# Substitutions in a minibinder against thiol peroxidase

The target is thiol peroxidase: MKKISLLSLFLFGIMSYNSTFAQERVITRGVEVSTNGYMPEVGVMAPDFSATDKGMNEVSLSSFKGKKVVLNIFPSLDTPTCALSVRHFNADAASLENTVVLCVSKDLPFAQSRFCSTEGLDRVIPLSVFRSEDFEKNYGLVITEGPMRGLTTRAVIVIDETGKIIYRQLVKNVSEEPDYQKALERLK

The starting design is a 90-residue minibinder: SLTAREALAEFRRRVPGLEVLEEQPNGLLYRFRGHVFVLEAVVEPDEEELGLDVADLPVDYYILFHEEQGQIAEADDLKVIVRVAKRRAQ

All structures and effects on binding described here are computed predictions, not laboratory measurements.

## Trial 1: V54T + E68S

With V54T + E68S, predicted affinity increases over the starting design. Both substitutions lie in binder loops. E68 only grazes target Y17, N18 and S19, whereas the shorter S68 forms a hydrogen bond with S19. Binder V54 has a marginal contact with target M1 that T54 does not keep.

The binder also moves, bringing its E22 against target L6 and its L29 and V36 against target F10, while its R87 loses a hydrogen bond to the backbone of target M39. The serine hydrogen bond and the added nonpolar packing may explain the gain, but neither substitution is tested alone. This variant becomes the reference, the design on which subsequent trials are built and against which they are compared.

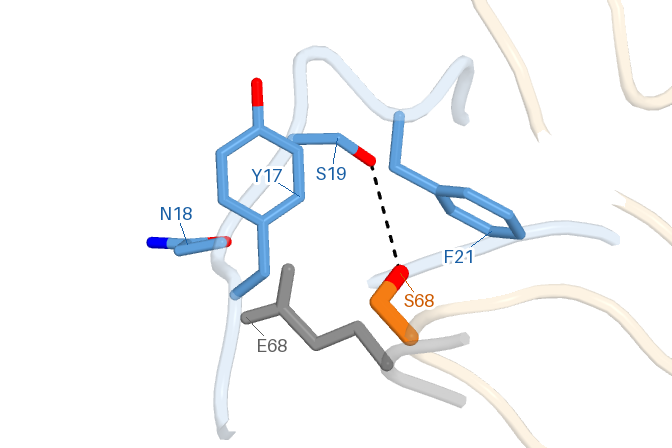
Binder substitution E68S, with the old side chain in gray, the new one in orange and target Y17, N18, S19 and F21 in blue. Here and below, any dashes link polar atoms that lie close in one sampled model; the discussion ignores those that don't recur across predictions.

## Trial 2: E22Q + S68N + Q69S

The variant E22Q + S68N + Q69S is a poorer predicted binder than the reference. In binder strand 1, Q22 no longer rests against target L6 as E22 does. In the loop, N68 trades the hydrogen bond to target S19 for glancing contact with Y17, N18 and S19, and the small S69 loses the packing of Q69 against target F21. Binder L29, V36 and E67 also come away from target F10. Contact weakens at every substituted position, so the loss cannot be assigned to any one of them. The reference is retained.

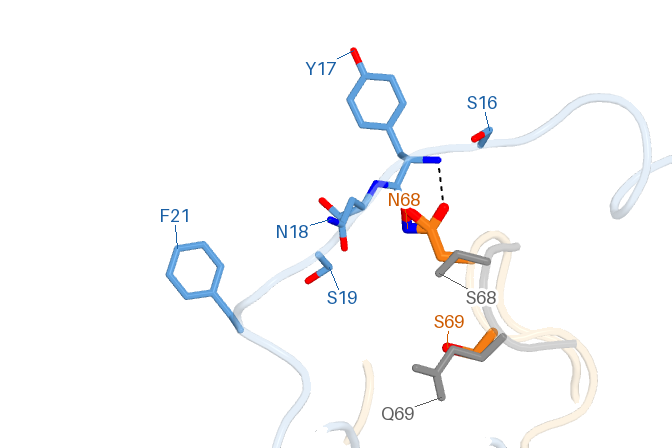
Binder substitutions S68N and Q69S beside target S16, Y17, N18, S19 and F21.

## Trial 3: F37I + F65L

Predicted binding is reduced by F37I + F65L. Binder position 37, in strand 3, has no persistent target contact with either side chain. In strand 4, F65 lies against target L7, while the smaller L65 only brushes target S8 and L11.

The binder settles differently: its Q24 moves from target L6 to L7 and its V38 meets target L7 and L11, but its E22 and V36 leave target L6 and F10, respectively. Leucine may fill this hydrophobic site less well than an aromatic ring, although an effect of F37I on the binder's fold is also possible. Neither substitution is kept.

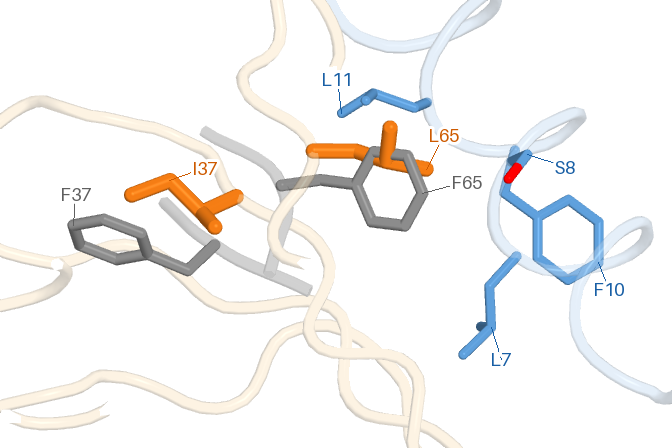
Binder substitutions F65L and F37I with target L7, S8, F10 and L11.

## Trial 4: S68N + Q69S + I72P

S68N + Q69S + I72P gives a large increase in predicted affinity. Binder N68 gives up the serine's hydrogen bond to target S19, but now nestles against target T20 and F21 and hydrogen bonds to the backbone of A22. Binder position 69 leaves target F21 and only skims A22. Position 72, in strand 5, has no lasting target contact as either isoleucine or proline.

In the altered pose, binder L21 reaches target Y17, and binder L29 reaches target G13 and Y17. Packing is lost from binder E22, V36 and R87 to target L6, F10 and Y38, respectively.

The same two loop substitutions appear in the unfavorable trial 2, so the difference lies in adding I72P, keeping E22, or both. Proline restricts the backbone and might help orient the neighboring loop, but no variant isolates this effect. All three substitutions pass into the new reference.

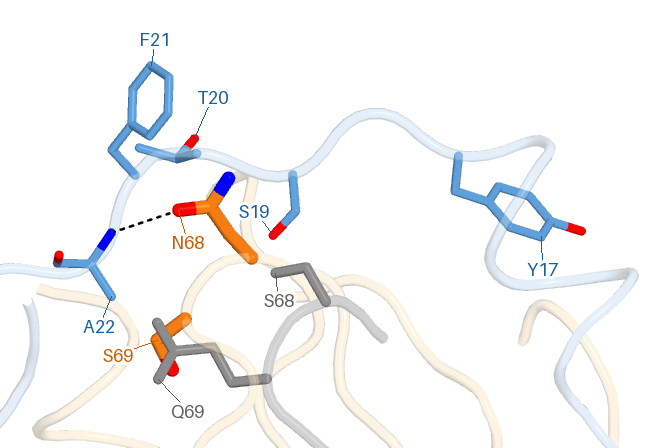
Binder substitutions S68N and Q69S near target Y17, S19, T20, F21 and A22.

## Trial 5: F65Y

The predicted effect of F65Y is negative. Binder F65 sits against target L7, whereas Y65 makes only a faint contact with target L11. Hydrogen bonds are also lost from binder R31, G34 and R88 to target N18, T20 and Y38, respectively. Tyrosine adds just a hydroxyl, which is costly to bury among leucines and may displace the ring. Together with trial 3, this suggests a preference for a side chain that is both large and nonpolar. F65 stays.

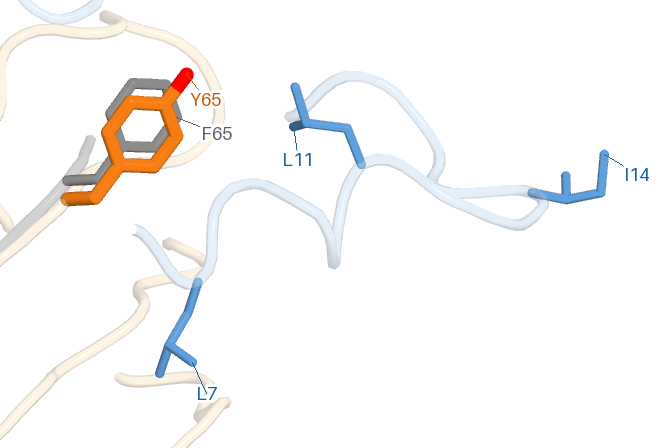
Binder substitution F65Y with target L7, L11 and I14.

## Trial 6: L21K + R33I + R88I

Predicted affinity decreases sharply with L21K + R33I + R88I. The variant cannot be placed reliably on the target, so only the old contacts can be interpreted. In the reference, binder L21 leans on target Y17, and loop residue R33 lightly touches target T20. Binder R88, in helix 2, forms a salt bridge with target E41 and engages target Y38 through packing and a backbone hydrogen bond. Isoleucine cannot keep that salt bridge, and lysine puts a charge at a nonpolar contact; either could contribute. The reference stands.

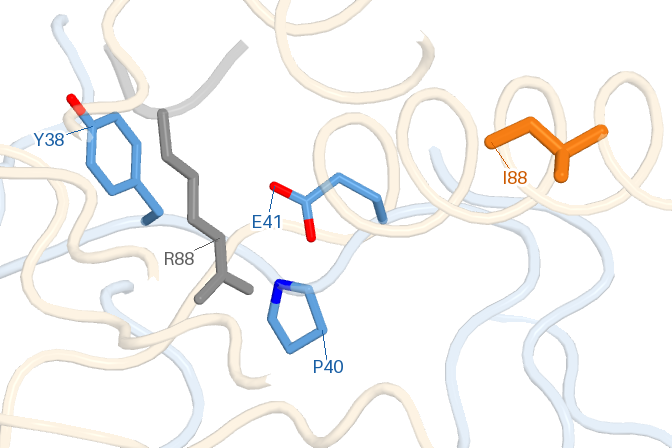
Binder substitution R88I, overlaid on the reference pose, with target Y38, P40 and E41.

## Trial 7: N26L + L39P + E40A

N26L + L39P + E40A yields a much poorer predicted binder, with no dependable model of the complex. In the reference, all three binder residues border target L6. Loop residue N26 and strand 3 residue L39 graze it, while E40 both lies against it and hydrogen bonds to its backbone. Alanine removes most of the E40 side chain, and proline, lacking a backbone NH, may disrupt strand pairing. The trial does not separate these explanations, and the variant is set aside.

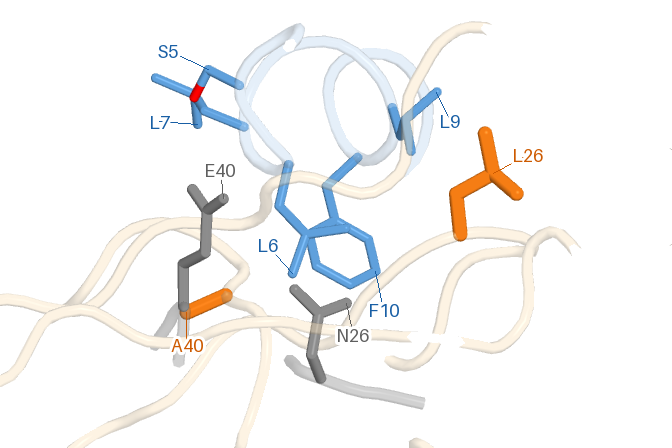
Binder substitutions E40A and N26L, overlaid on the reference pose, with target S5, L6, L7, L9 and F10.

## Trial 8: R83V

R83V alone greatly reduces predicted binding. Binder R83 extends from helix 2 to hydrogen bond with the backbone of target V42, whereas the variant's position on the target is uncertain. Valine's side chain cannot donate that bond, and its β-branching suits a helix less well, so both contact and helix stability may suffer. R83 is retained.

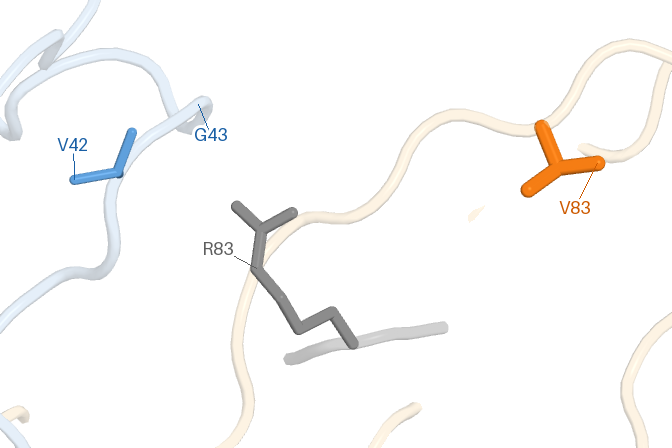
Binder substitution R83V, superimposed on the reference pose, with target V42 and G43.

## Trial 9: V36E

V36E has a strongly negative predicted effect. Binder V36, in strand 3, fits against target Y17 and S19 and makes a backbone hydrogen bond to S19. E36 instead meets target M15 and S16 and hydrogen bonds to the S16 backbone.

The binder is displaced, so that its L21 and L29 lose target Y17, and L29 also loses G13. New contacts from binder E22 to target L11 and I14, and from binder Q24 to target L7, evidently do not compensate. A carboxylate probably suits the surface of target Y17 less well than a compact nonpolar group. The reference keeps V36.

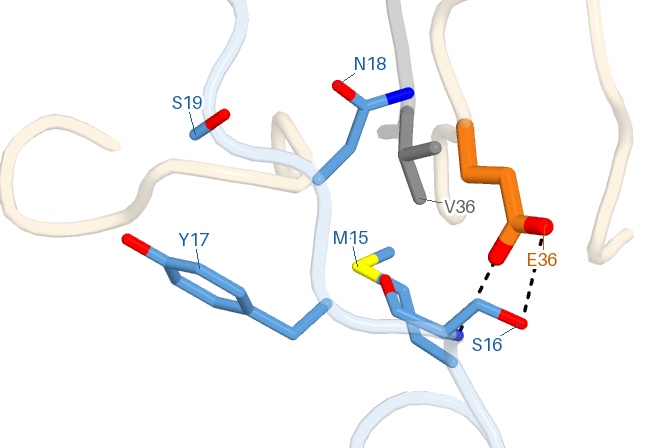
Binder substitution V36E with target M15, S16, Y17, N18 and S19.

## Trial 10: E67L

Predicted binding is improved by E67L. In the reference, binder loop residue E67 lies against target I14 and S19; L67 instead contacts target F10 and G13. The binder repositions, with its E22 gaining target L9 and its L29 gaining target L9 and F12. Binder L21 and L29 release target Y17, and binder R31 loses its hydrogen bond to the backbone of target N18.

Leucine plausibly suits this hydrophobic target helix because it can cover the phenylalanine and the space beside the glycine without burying a charge. E67L is carried into the new reference.

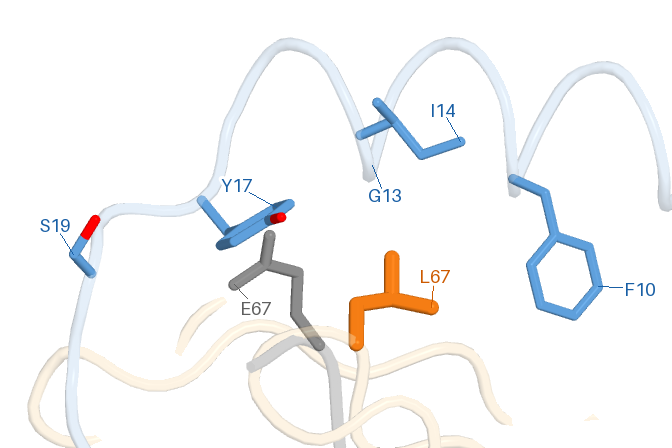
Binder substitution E67L with target F10, G13, I14, Y17 and S19.

## Trial 11: L28A + N68A + R88N

With L28A + N68A + R88N, predicted affinity falls steeply, and no trustworthy pose emerges. Binder L28, in strand 2, is only marginally in contact with target L9 in the reference. Binder N68 now rests on target Y17 and hydrogen bonds to the N18 backbone, while binder R88 still holds target Y38 and E41. Alanine removes the amide at position 68, and asparagine removes the charge and reach at 88. These are plausible causes, though neither is isolated. None of the substitutions is kept.

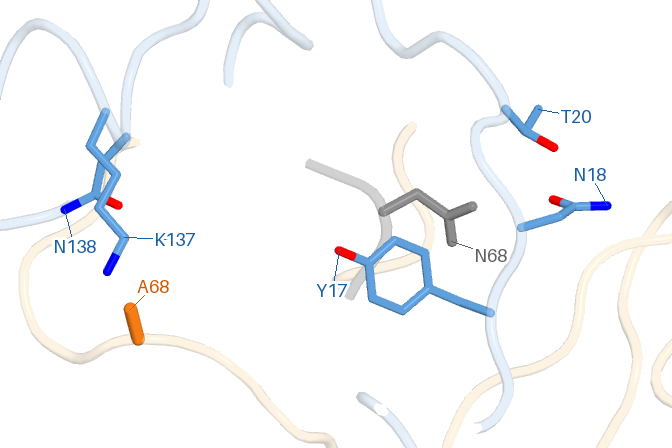
Binder substitution N68A, overlaid on the reference pose, with target Y17, N18, T20, K137 and N138.

## Trial 12: V38E

The V38E variant is a far poorer predicted binder. In the reference, binder V38 projects from strand 3 against target L9 and F10. The variant's contacts cannot be determined, but the same arrangement would place a carboxylate beside hydrocarbon side chains, probably at a high desolvation cost. V38 remains.

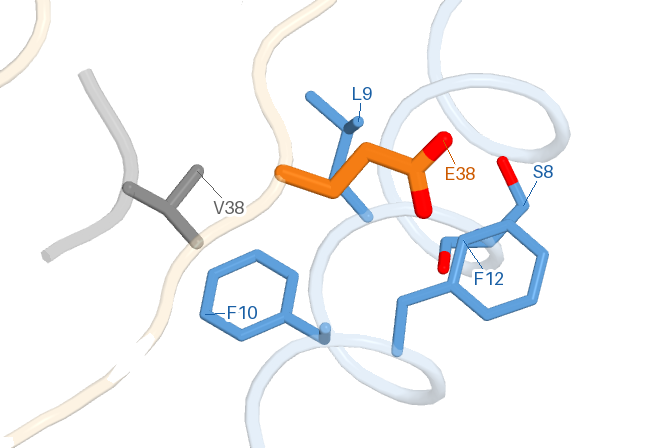
Binder substitution V38E, superimposed on the reference pose, with target S8, L9, F10 and F12.

## Trial 13: V43G + R88N

V43G + R88N markedly lowers predicted affinity and leaves the complex poorly defined. Binder loop residue V43 has no consistent target contact in the reference, although glycine could loosen the loop. R88N removes the charge that pairs with target E41 and shortens the side chain next to target Y38. Trials 6 and 11 also replace R88 and show large losses, which implicates this arginine, but each includes other substitutions. The reference is unchanged.

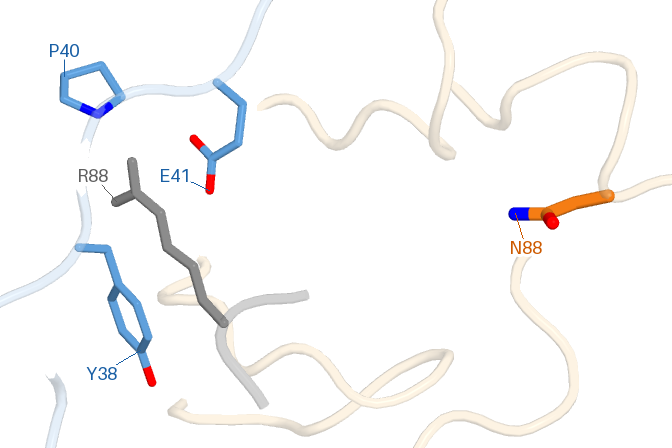
Binder substitution R88N, overlaid on the reference pose, with target Y38, P40 and E41.

## Trial 14: E49Q + E74K

The predicted effect of E49Q + E74K is strongly negative, and the variant has no reliable placement. In the reference, binder loop residue E49 brushes target K2. Binder E74, in strand 5, lies against target M45, and their backbones share a hydrogen bond. Lysine could in principle keep both interactions, so the contacts do not readily explain the loss; the shift toward positive charge may play a part. Both glutamates are retained.

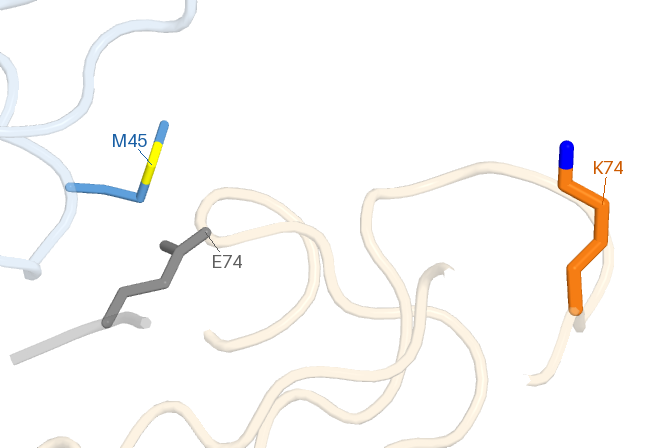
Binder substitution E74K, superimposed on the reference pose, with target M45.

## Trial 15: E22A + V38N + F65A

Predicted binding is severely reduced by E22A + V38N + F65A. In the reference, binder E22 contacts target L9 and F12, binder V38 contacts L9 and F10, and binder F65 contacts F10. No clear pose is obtained for the variant. Shortening two side chains and making the third polar probably strips much of the cover from the hydrophobic target helix, though the share of each is unknown. The variant is not carried forward.

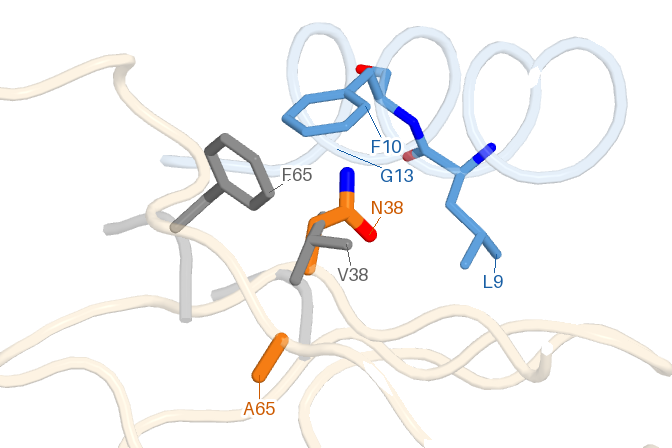
Binder substitutions V38N and F65A, overlaid on the reference pose, with target L9, F10 and G13.

## Trial 16: H66M

H66M causes a large decrease in predicted affinity. Binder H66, in strand 4, sits against target Y38 in the reference, while the methionine variant is too uncertainly positioned to assign contacts. A flexible chain may be a poor replacement for a flat, polar ring beside tyrosine, although this contact alone hardly explains the size of the loss. H66 stays.

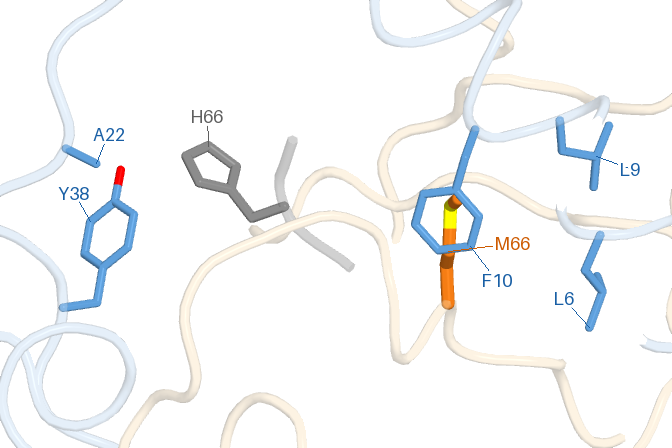
Binder substitution H66M, superimposed on the reference pose, with target L6, L9, F10, A22 and Y38.

## Trial 17: L28Q + L29I

L28Q + L29I produces a much poorer predicted binder whose orientation on the target is unresolved. In strand 2 of the reference, L28 only skims target L9, whereas L29 fits against target L9, F12 and G13. Isoleucine branches closer to the backbone and may not match that surface, or glutamine may disturb packing around the strand. The two effects are not separated, and both leucines are kept.

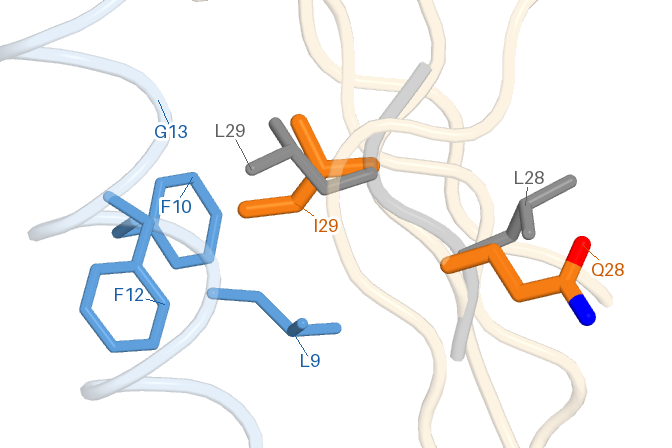
Binder substitutions L29I and L28Q, overlaid on the reference pose, with target L9, F10, F12 and G13.

## Trial 18: E22R + R87Y

Predicted affinity decreases greatly with E22R + R87Y, and the modelled complex is unreliable. In the reference, binder E22 lies along target L9 and F12. Binder R87, in helix 2, forms salt bridges with target E24 and E41 and hydrogen bonds to the M39 backbone. Tyrosine would relieve the like-charge approach to target R168 but forfeit those salt bridges, while E22R reverses a charge beside the target helix. Either may contribute, and neither is adopted.

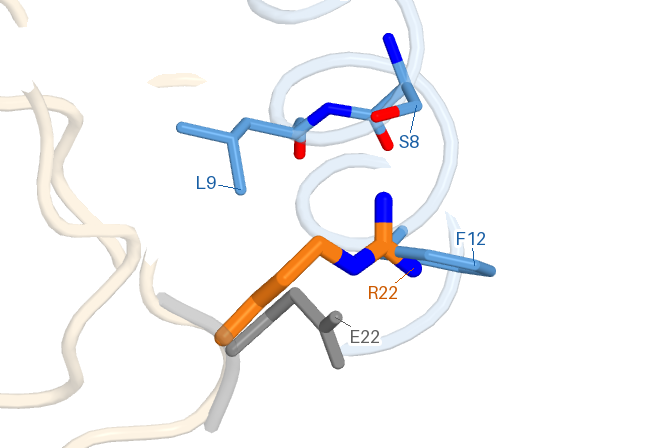
Binder substitution E22R, superimposed on the reference pose, with target S8, L9 and F12.

## Final design: V54T + E67L + E68N + Q69S + I72P

The best design overall is the variant from trial 10, which also inherits the changes from trials 1 and 4. It is a far better predicted binder than the starting design, and its interface is modelled with confidence.

Final sequence: SLTAREALAEFRRRVPGLEVLEEQPNGLLYRFRGHVFVLEAVVEPDEEELGLDTADLPVDYYILFHLNSGQPAEADDLKVIVRVAKRRAQ

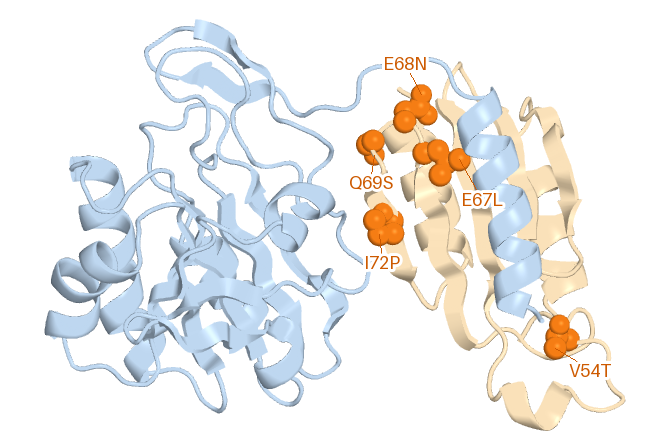
The whole final complex, with the target in pale blue, the binder in pale orange and the side chains that differ from the start as orange spheres.

## What the predictions favor against this target

The predictions favor nonpolar cover for the target helix around L9, F10, F12 and G13. Binder L29, V38, F65 and L67 supply it, with E22 and E40 packing alongside and V36 against nearby target Y17. Single substitutions give the clearest lesson: replacing glutamate with leucine at binder position 67 improves predicted binding, while introducing glutamate at 36 or 38 greatly reduces it. At position 65, phenylalanine is preferred even to tyrosine.

The target's loops favor more polar partners. Binder N68 hydrogen bonds to the backbone of target N18, H66 sets a ring against target Y38, and E74 pairs its backbone with target M45. The support for binder N68 and S69 depends on context, as they are favorable with P72 and E22 but not with I72 and Q22. On binder helix 2, the predictions favor arginines: R83 for the backbone of target V42, R87 for target E24 and E41, and R88 for target Y38 and E41. Of these three, only R83 is tested alone.

The changes to avoid are charge or added polarity at the binder's nonpolar contacts, smaller side chains against the target helix, and loss of H66 or the interface arginines of helix 2. On the weaker evidence of combined substitutions, the predictions also disfavor proline at binder position 39, isoleucine at 29 and lysine at 74.